# Side-chain requirements of a nanobody against a MaoC-like dehydratase domain

A surface that mixes hydrophobic side chains with exposed backbone and charged groups poses a double problem: a binder must cover the nonpolar parts without stranding polar atoms that have lost their water. Such a site was examined here on the N-terminal of MaoC-like dehydratase domain-containing protein from Bacillaceae. However plausible, the structures and binding effects described were computed, and none was measured.

Target sequence: MNFKQWEEATTLPVLITVTEELVNAYYEAASISTKASQHVPPALPMIFYQYINVPWFHEQSFIHKDQVFHYEHPISIGDTLQCTVSLISVERRRQFLVLYQELIGRNEHKHIVFSSKSTLLKEAE

Starting nanobody (VHH) sequence: QLQLVESGGGLVQAGGSMRLSCAASRNILLFDVGWHRQAPGKQRELVAKINNGSAYYADSVKGRFTISRDNTKNTVYLQMNSLKVEDTAVYYCAAYLFILNPYYWGQGTQVTVSS

The predicted pose of the binder on its target:
């Protein structure tokens, strides 16, 4: 895959509604005992990738180097967020490509609710 | 821990159709699920993958294979049409959590396409 061609690309937006079912599925996948359905975990946005087509992502194996969340507003059950994924930059560092990727969720007024930044490594060929 | 069990493989004539199933031992809502195959003497290759919003297909199977999922039954399907002898392989189900590599593999099911 030539990741450089996707540099600065943004996916089509997807509407994701935060339901009790989705939050409970998060806790089940993390092997955590059943939680009250109204508690939204801080890392919830990572599962939004399940609903987004990210063209540079689906055939590749990556090392997840770093993850940073920033919240302008808390996420509540019942919220609907417009989510996009952007490949901010691709850098070569010795035997690795370093991908800086951002997932952003916006409310109905287009204000940013959260930003999730991932640093991904891929062995260069 | 997630267990995956493939079924539906067997012998089929070229031009025929077959449907593979991958049953998961628990909820797969958060997993990407994919089908890989390995022909004799070849490396394992990704055939198709599905998340909750989209599906991916290898070029060699586009237009002939369809991946689908039923989260209420924790099952993923691979519908294979217009089968060719070169589709002969062991087919493996794999599940991916978040943005990670395949974490869980099934035991495999043999598909043999005869001319």
């Amino acid at each position: 895959m030539n990741f450089k061609q996707w540099e600065e690309a943004t996916t089509l937006p997807v509407l994701i509604t935060v339901t009790e079912e989705l939050v409970n599925a998060y806790y089940e996948a993390a092997s955590i005992s059943t939680k009250a359905s109204q508690h939204v975990p801080p890392a919830l946005p990572m599962i939004f990738y399940q609903y987004i087509n990210v063209p540079w992502f689906h055939e590749q194996s990556f090392i997840h180097k770093d993850q940073v969340f920033h919240y302008e507003h808390p996420i509540s059950i019942g919220d609907t967020l417009q989510c996009t994924v952007s490949l901010i930059s691709v850098e070569r560092r010795r035997q690795f490509l370093v991908l800086y990727q951002e997932l952003i969720g916006r409310n109905e007024h287009k204000h940013i609710v959260f930003s999730s930044k991932s640093t991904l490594l891929k062995e260069a060929e | 821990q997630l267990q995956l069990v493939e079924s539906g493989g067997g012998l089929v004539q070229a031009g025929g159709s077959m449907r593979l199933s991958c049953a998961a031992s628990r909820n797969i809502l958060l997993f990407d699920v994919g089908w890989h195959r390995q022909a004799p003497g070849k490396q394992r290759e990704l055939v198709a993958k599905i998340n909750n919003g989209s599906a991916y297909y290898a070029d060699s199977v586009k237009g002939r294979f369809t991946i689908s999922r039923d989260n209420t039954k924790n099952t993923v399907y691979l519908q294979m049409n217009s089968l060719k002898v070169e589709d002969t392989a062991v087919y493996y189900c794999a599940a991916y959590l978040f943005i990670l590599n395949p974490y869980y593999w099934g035991q495999g099911t043999q598909v043999t396409v005869s001319s």

Residues are numbered sequentially along each chain, without an antibody numbering scheme. The starting model engaged the target through all three complementarity-determining regions (CDRs). Each mutant was made from, and compared with, the best variant up to that point, termed the working design.

## CDR3 packing and the CDR2 turn

Phe98→Gly, in CDR3, was predicted to be damaging. The phenyl ring had rested against target Tyr26, Met46 and Ile47, and without it the nanobody could not be placed with confidence. Glycine both removes nonpolar surface and loosens the backbone, and either effect may have contributed.

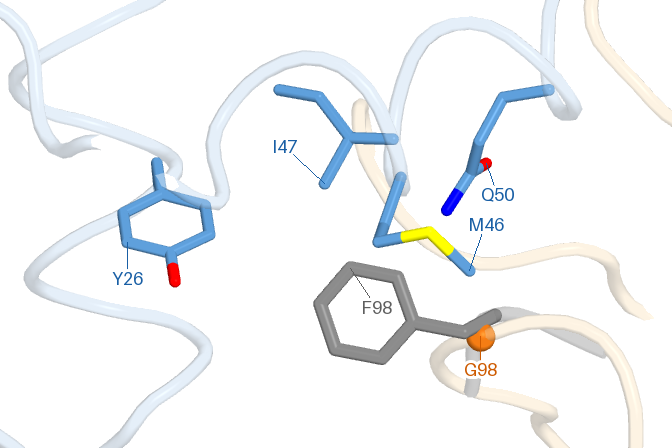
Phe98→Gly with target Tyr26, Met46, Ile47 and Gln50; in the close-ups, the old side chain is gray, the new one orange and target residues blue. Dashes in these pictures mark polar contacts in a single prediction; some don't hold up in repeat predictions, and the text doesn't count them.

The calculation strongly disfavored Asn51→Asp in CDR2. Asparagine had lain against target Gln50 and hydrogen-bonded to the backbone of Gln50 and Ile52, whereas the mutant gave no reliable complex. Aspartate has nearly the same shape, but its charged side chain cannot donate a hydrogen bond, which would suit backbone carbonyl partners poorly.

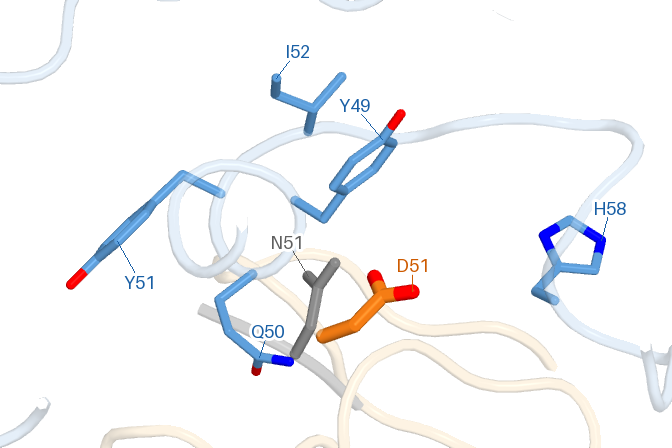
Asn51→Asp, with the mutant superimposed on the earlier design's pose beside target Tyr49 to Ile52 and His58.

Gly53→Ala, also in CDR2, was predicted to be advantageous and entered the working design. Glycine had only grazed target Gln50. Alanine formed a backbone-to-backbone hydrogen bond with that residue and packed against Tyr51 and Ile52, while binder Phe98 gained contact with target His64. The methyl group probably filled a small space and steadied the turn.

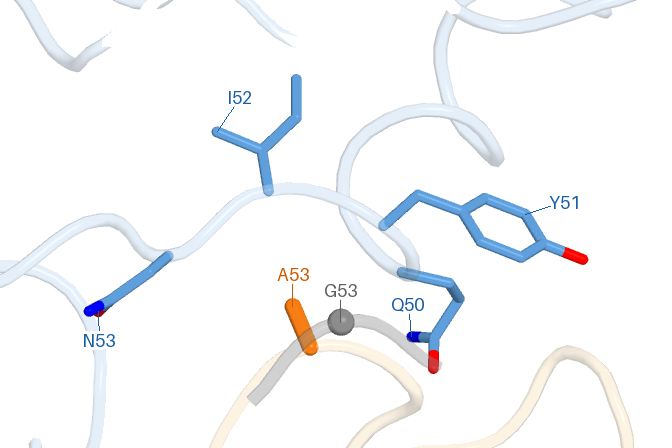
Gly53→Ala beside target Gln50, Tyr51, Ile52 and Asn53.

## The CDR1 edge and the length of CDR3

Arg26→Trp in CDR1 was predicted to be tolerated, without benefit, and was not retained. Arginine's hydrogen bond to the backbone of target Glu28 disappeared, and tryptophan found no lasting partner. Elsewhere, binder Leu97 left target Ala29, and binder Asn51 gained a bond to the backbone of target Ile52. The arginine contact thus appeared dispensable.

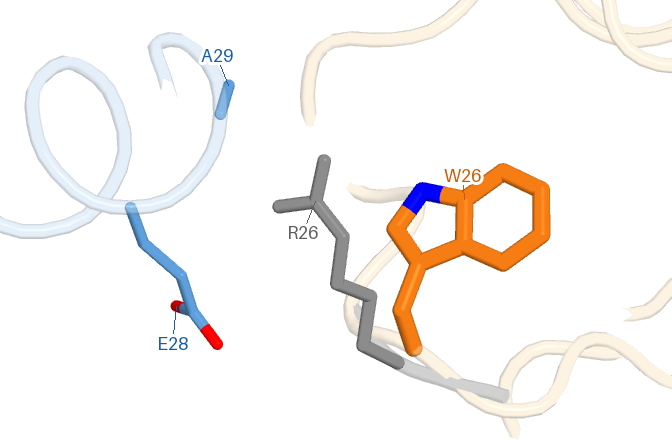
Arg26→Trp with target Glu28 and Ala29.

The CDR3 mutation Ile99→Ser was neither favored nor disfavored, so isoleucine stayed. In the working design it lay against target Met46, whereas serine hydrogen-bonded to Gln50. The loop also rearranged: binder Phe98 exchanged target Tyr49, Phe57 and His64 for Ile47, and binder Leu100 took over Phe57 and His64. These replacements may have offset the lost packing.

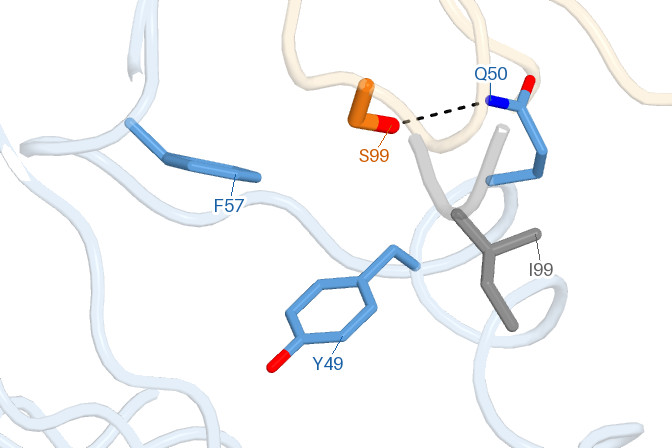
Ile99→Ser near target Tyr49, Gln50 and Phe57, with the old binder superimposed on the new pose.

Pro102→Ala, further along CDR3, was favored by the calculation and carried forward. Neither residue touched the target consistently, so the effect was presumably indirect. Binder Ile99 gained packing against target Tyr26 and Ala30, and binder Asn51 bonded to the backbone of target Ile52, although binder Leu30 lost target Tyr26. Removing proline's backbone constraint may have let the loop settle more comfortably.

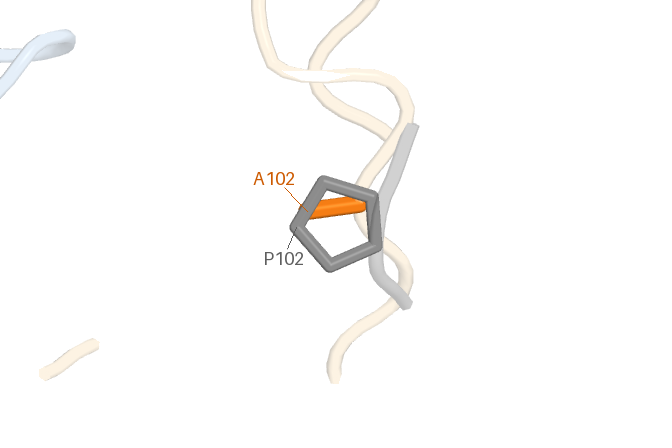
Pro102→Ala, with no target residue near enough to be drawn.

Phe98→Tyr was predicted to be neutral and was set aside. Phenylalanine by then contacted target Met46, Tyr49, Phe57 and His64, of which tyrosine kept Tyr49 and Phe57. The neighboring binder Ile99 gained target Ala29 and lost Met46. The added hydroxyl formed no evident hydrogen bond to the target that might have rewarded its polarity.

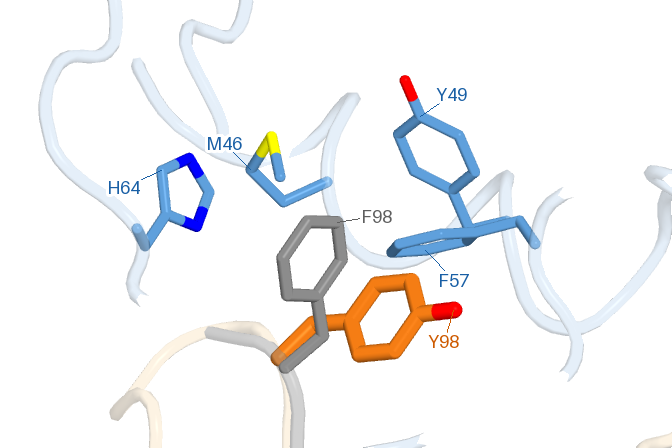
Phe98→Tyr among target Met46, Tyr49, Phe57 and His64.

Asn101→Lys in CDR3 made little difference to the prediction and was not kept. Asparagine had brushed target Phe62 and His64, and the longer lysine packed against His64. Binder Leu30 gained target Ala29, but binder Asp32 lost a hydrogen bond to target Gln50, so the gains and the loss may have cancelled.

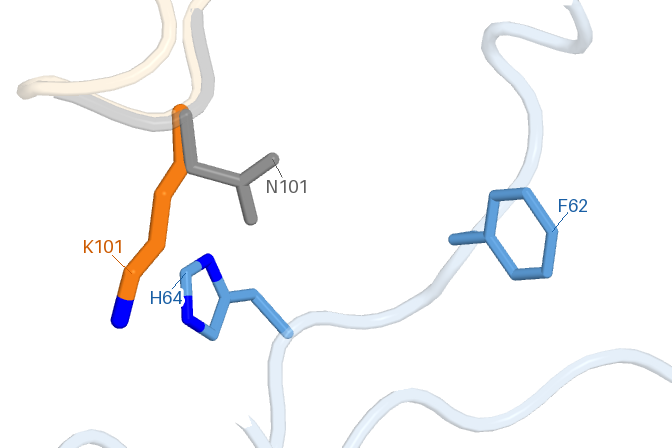
Asn101→Lys beside target Phe62 and His64.

The calculation treated Ile99→Val as tolerated, leaving the working design unchanged. Valine, shorter by one carbon, preserved the packing against target Tyr26 and Met46 but no longer reached Ala30. Together with the serine mutant, this suggested that the position did not depend on isoleucine's exact shape.

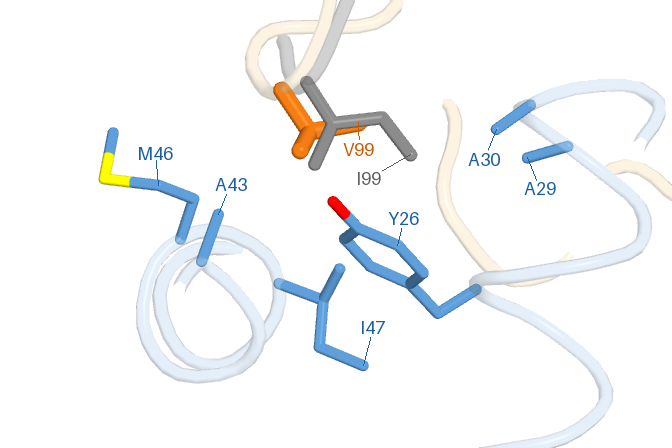
Ile99→Val with target residues including Tyr26, Ala30 and Met46.

## The region around target Gln50 and the adjoining hydrophobic patch

Asn52→Ser in CDR2 was disfavored by the calculation. Both residues made a main-chain hydrogen bond with target Gln50 and lay against Tyr51, so the local contacts did not explain the result. One possible cause was the loss of the bond from binder Asn51 to the backbone of target Ile52. New contacts of binder Asp32 with target Gln60, and of binder Ile99 with target Ala29, apparently did not compensate.

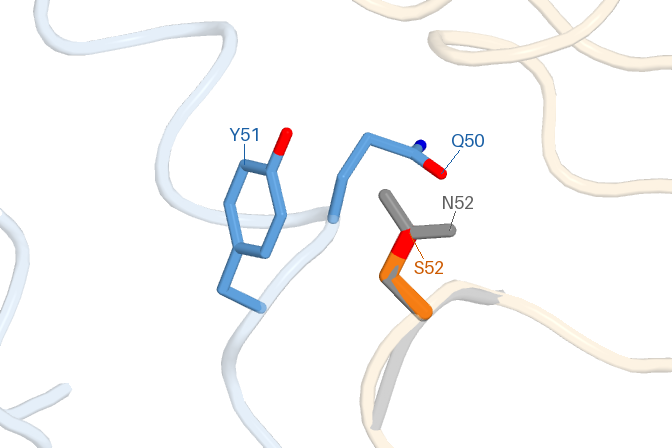
Asn52→Ser beside target Gln50 and Tyr51.

Asn51→Trp was predicted to be severely damaging. In the working design, asparagine bonded to the backbone of target Tyr49 and Ile52 while resting on Gln50. With tryptophan, no dependable binding mode emerged. The bulky indole probably could not fit where the amide had, and the aspartate result implied that matching size alone was also insufficient.

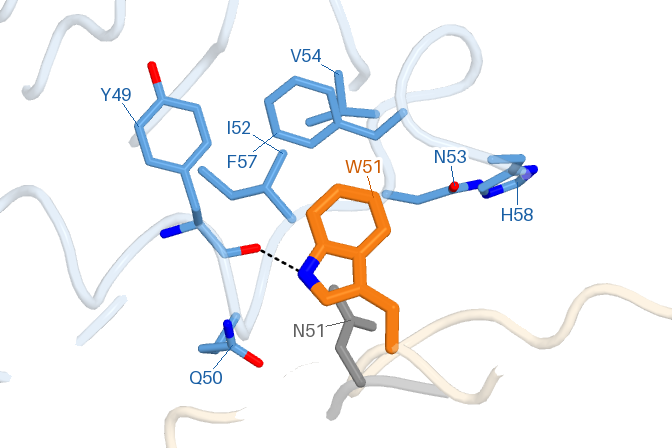
Asn51→Trp with target residues including Tyr49, Gln50 and Ile52.

Phe98→Trp was predicted to be tolerated but no better, and phenylalanine remained. The indole met the same target residues: Met46, Tyr49, Phe57 and His64. Binder Arg26 and Leu30 also gained contacts with target Ala29. The patch seemed able to accommodate a larger ring without rewarding the extra surface.

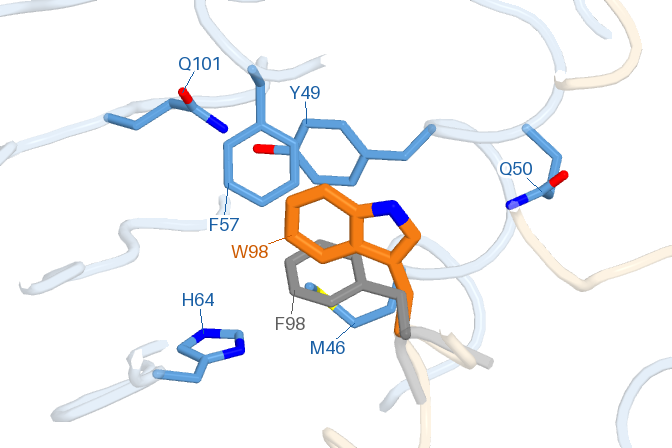
Phe98→Trp with target Met46, Tyr49, Gln50, Phe57, His64 and Gln101.

For Phe31→Tyr in CDR1, the predicted effect was negligible, and the mutation was dropped. Phenylalanine had made only glancing contact with target Gln50, and tyrosine was similarly marginal at Ala29 and Gln50. A hydroxyl on such a lightly engaged ring presumably had little to act on.

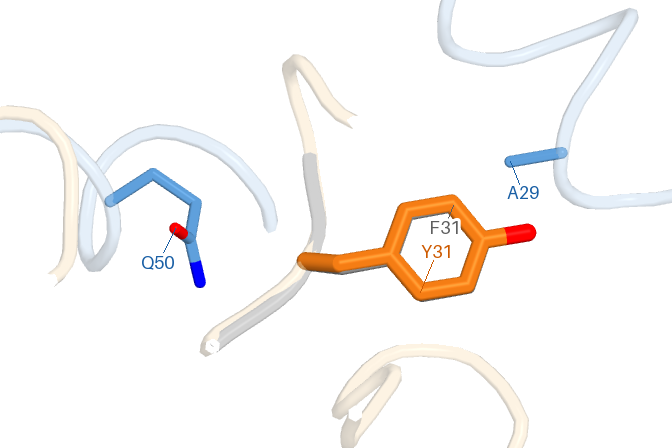
Phe31→Tyr with target Ala29 and Gln50.

The calculation disfavored Ser54→Gln in CDR2. Glutamine, like serine, hydrogen-bonded to and packed against target Asn53. However, binder Asn51 lost its bonds to the backbone of target Tyr49 and Ile52, and binder Ile99 lost target Ala30. The longer side chain may have kept its own partner at the cost of displacing the turn.

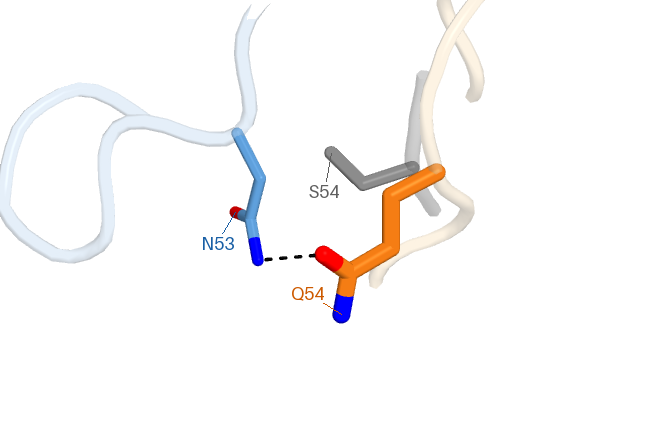
Ser54→Gln beside target Asn53.

Phe98→Val was predicted to be advantageous and was adopted. Of the ring's contacts with target Met46, Tyr49, Phe57 and His64, valine kept only Met46, while binder Ile99 traded Met46 for target Ala29. This reduced packing did not explain the gain. Given the results with glycine, tyrosine and tryptophan, a compact, β-branched residue may have supported the loop while being easier to accommodate than a ring.

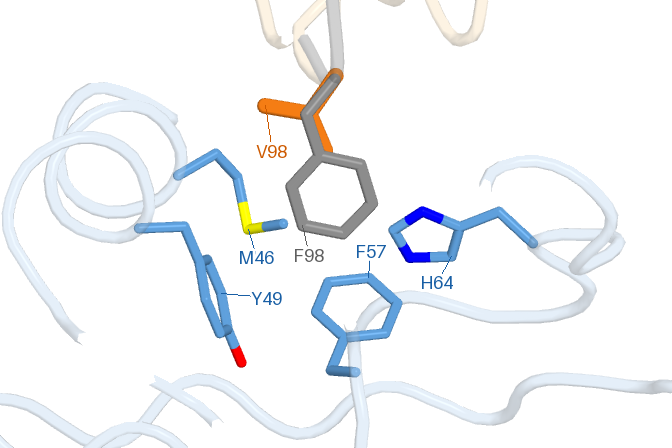
Phe98→Val with target Met46, Tyr49, Phe57 and His64.

## The flanks near target His58 and Ala25

Lys49→His, at the start of CDR2, was favored by the calculation and joined the working design. Lysine had bonded to the backbone of target Phe57 and His58 and lain against His58. Histidine instead packed against His58 and Gln60. Binder Leu30 and Asp32 lost hydrogen bonds to target Gln50, and binder Ile99 left target Ala29. Binder Asp32 now bonded through its backbone to target Gln60 and pressed against the like-charged Glu59. A better fit along this segment may have outweighed the lost bonds and the repulsion.

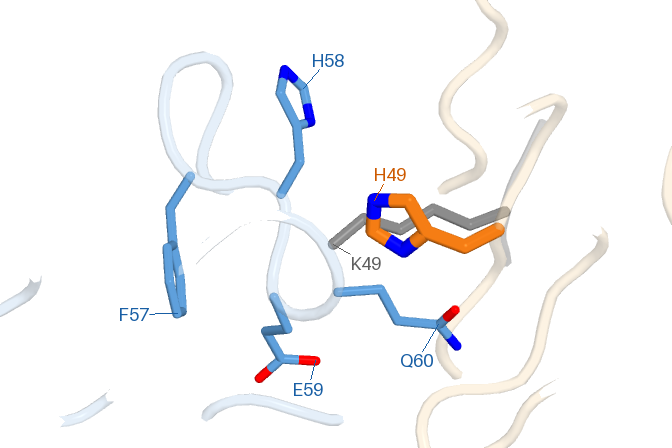
Lys49→His beside target Phe57, His58, Glu59 and Gln60.

Leu29→Trp in CDR1 was predicted to be damaging and was discarded. Leucine had skimmed target Ala25, Gln50 and Tyr51, and tryptophan touched Glu21 and Gln50 just as lightly. Binder His49 and Tyr103 gained bonds to the target backbone, and binder Asp32 parted from target Glu59, but binder Ser54 lost its bond to target Asn53. These mixed changes offered no clear cause, although the larger ring may have shifted neighboring loops.

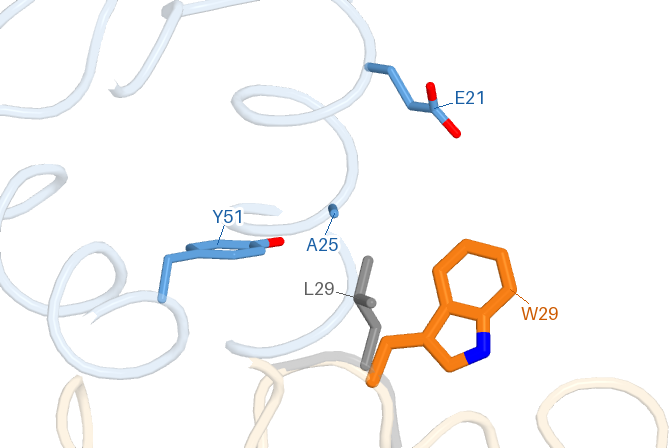
Leu29→Trp with target Glu21, Ala25 and Tyr51.

## The assembled interface

The best design overall was Lys49→His/Gly53→Ala/Phe98→Val/Pro102→Ala. The calculation favored it strongly over the starting nanobody, and its interface was modelled with confidence.

Final sequence: QLQLVESGGGLVQAGGSMRLSCAASRNILLFDVGWHRQAPGKQRELVAHINNASAYYADSVKGRFTISRDNTKNTVYLQMNSLKVEDTAVYYCAAYLVILNAYYWGQGTQVTVSS

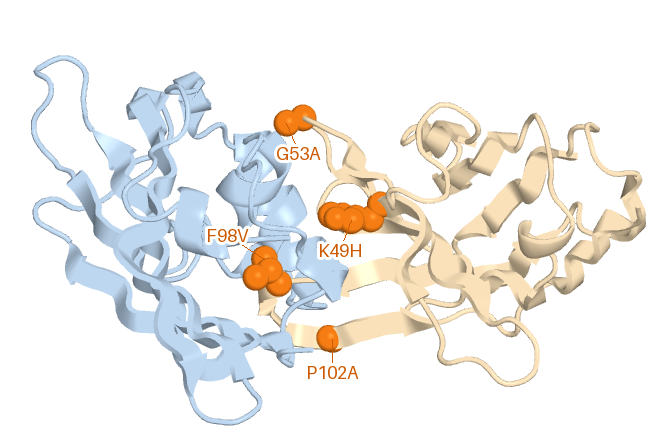
The whole final complex, with the target pale blue, the binder pale orange and side chains that differ from the start as orange spheres.

The predictions chiefly favored a CDR2 turn fitted closely to target Tyr49 through Asn53. Binder position 51 called for asparagine, a small neutral amide able to bond to the target backbone. Asparagine was preferred to serine at 52, alanine to glycine at 53, and serine to glutamine at 54. Nearby, binder His49 and Tyr56 set their rings against target His58, while binder Asp32 and framework His36 hydrogen-bonded to target Gln60.

On the target helices, the favored design presented aliphatic side chains: binder Leu30, Leu97, Val98, Ile99 and Leu100 together covered target Ala25, Tyr26, Ala29, Ala30, Met46 and Ile47. Valine was preferred to the aromatic residues at binder position 98, and alanine to proline at 102, despite the absence of steady contact there. Binder positions 26, 31, 99 and 101 accepted the alternatives tried without gain.

The predictions argued against negative charge or bulk at binder position 51, glycine at 98 and tryptophan at 29. They also disfavored CDR2 mutations that kept their own contacts but cost Asn51 a hydrogen bond to the target backbone.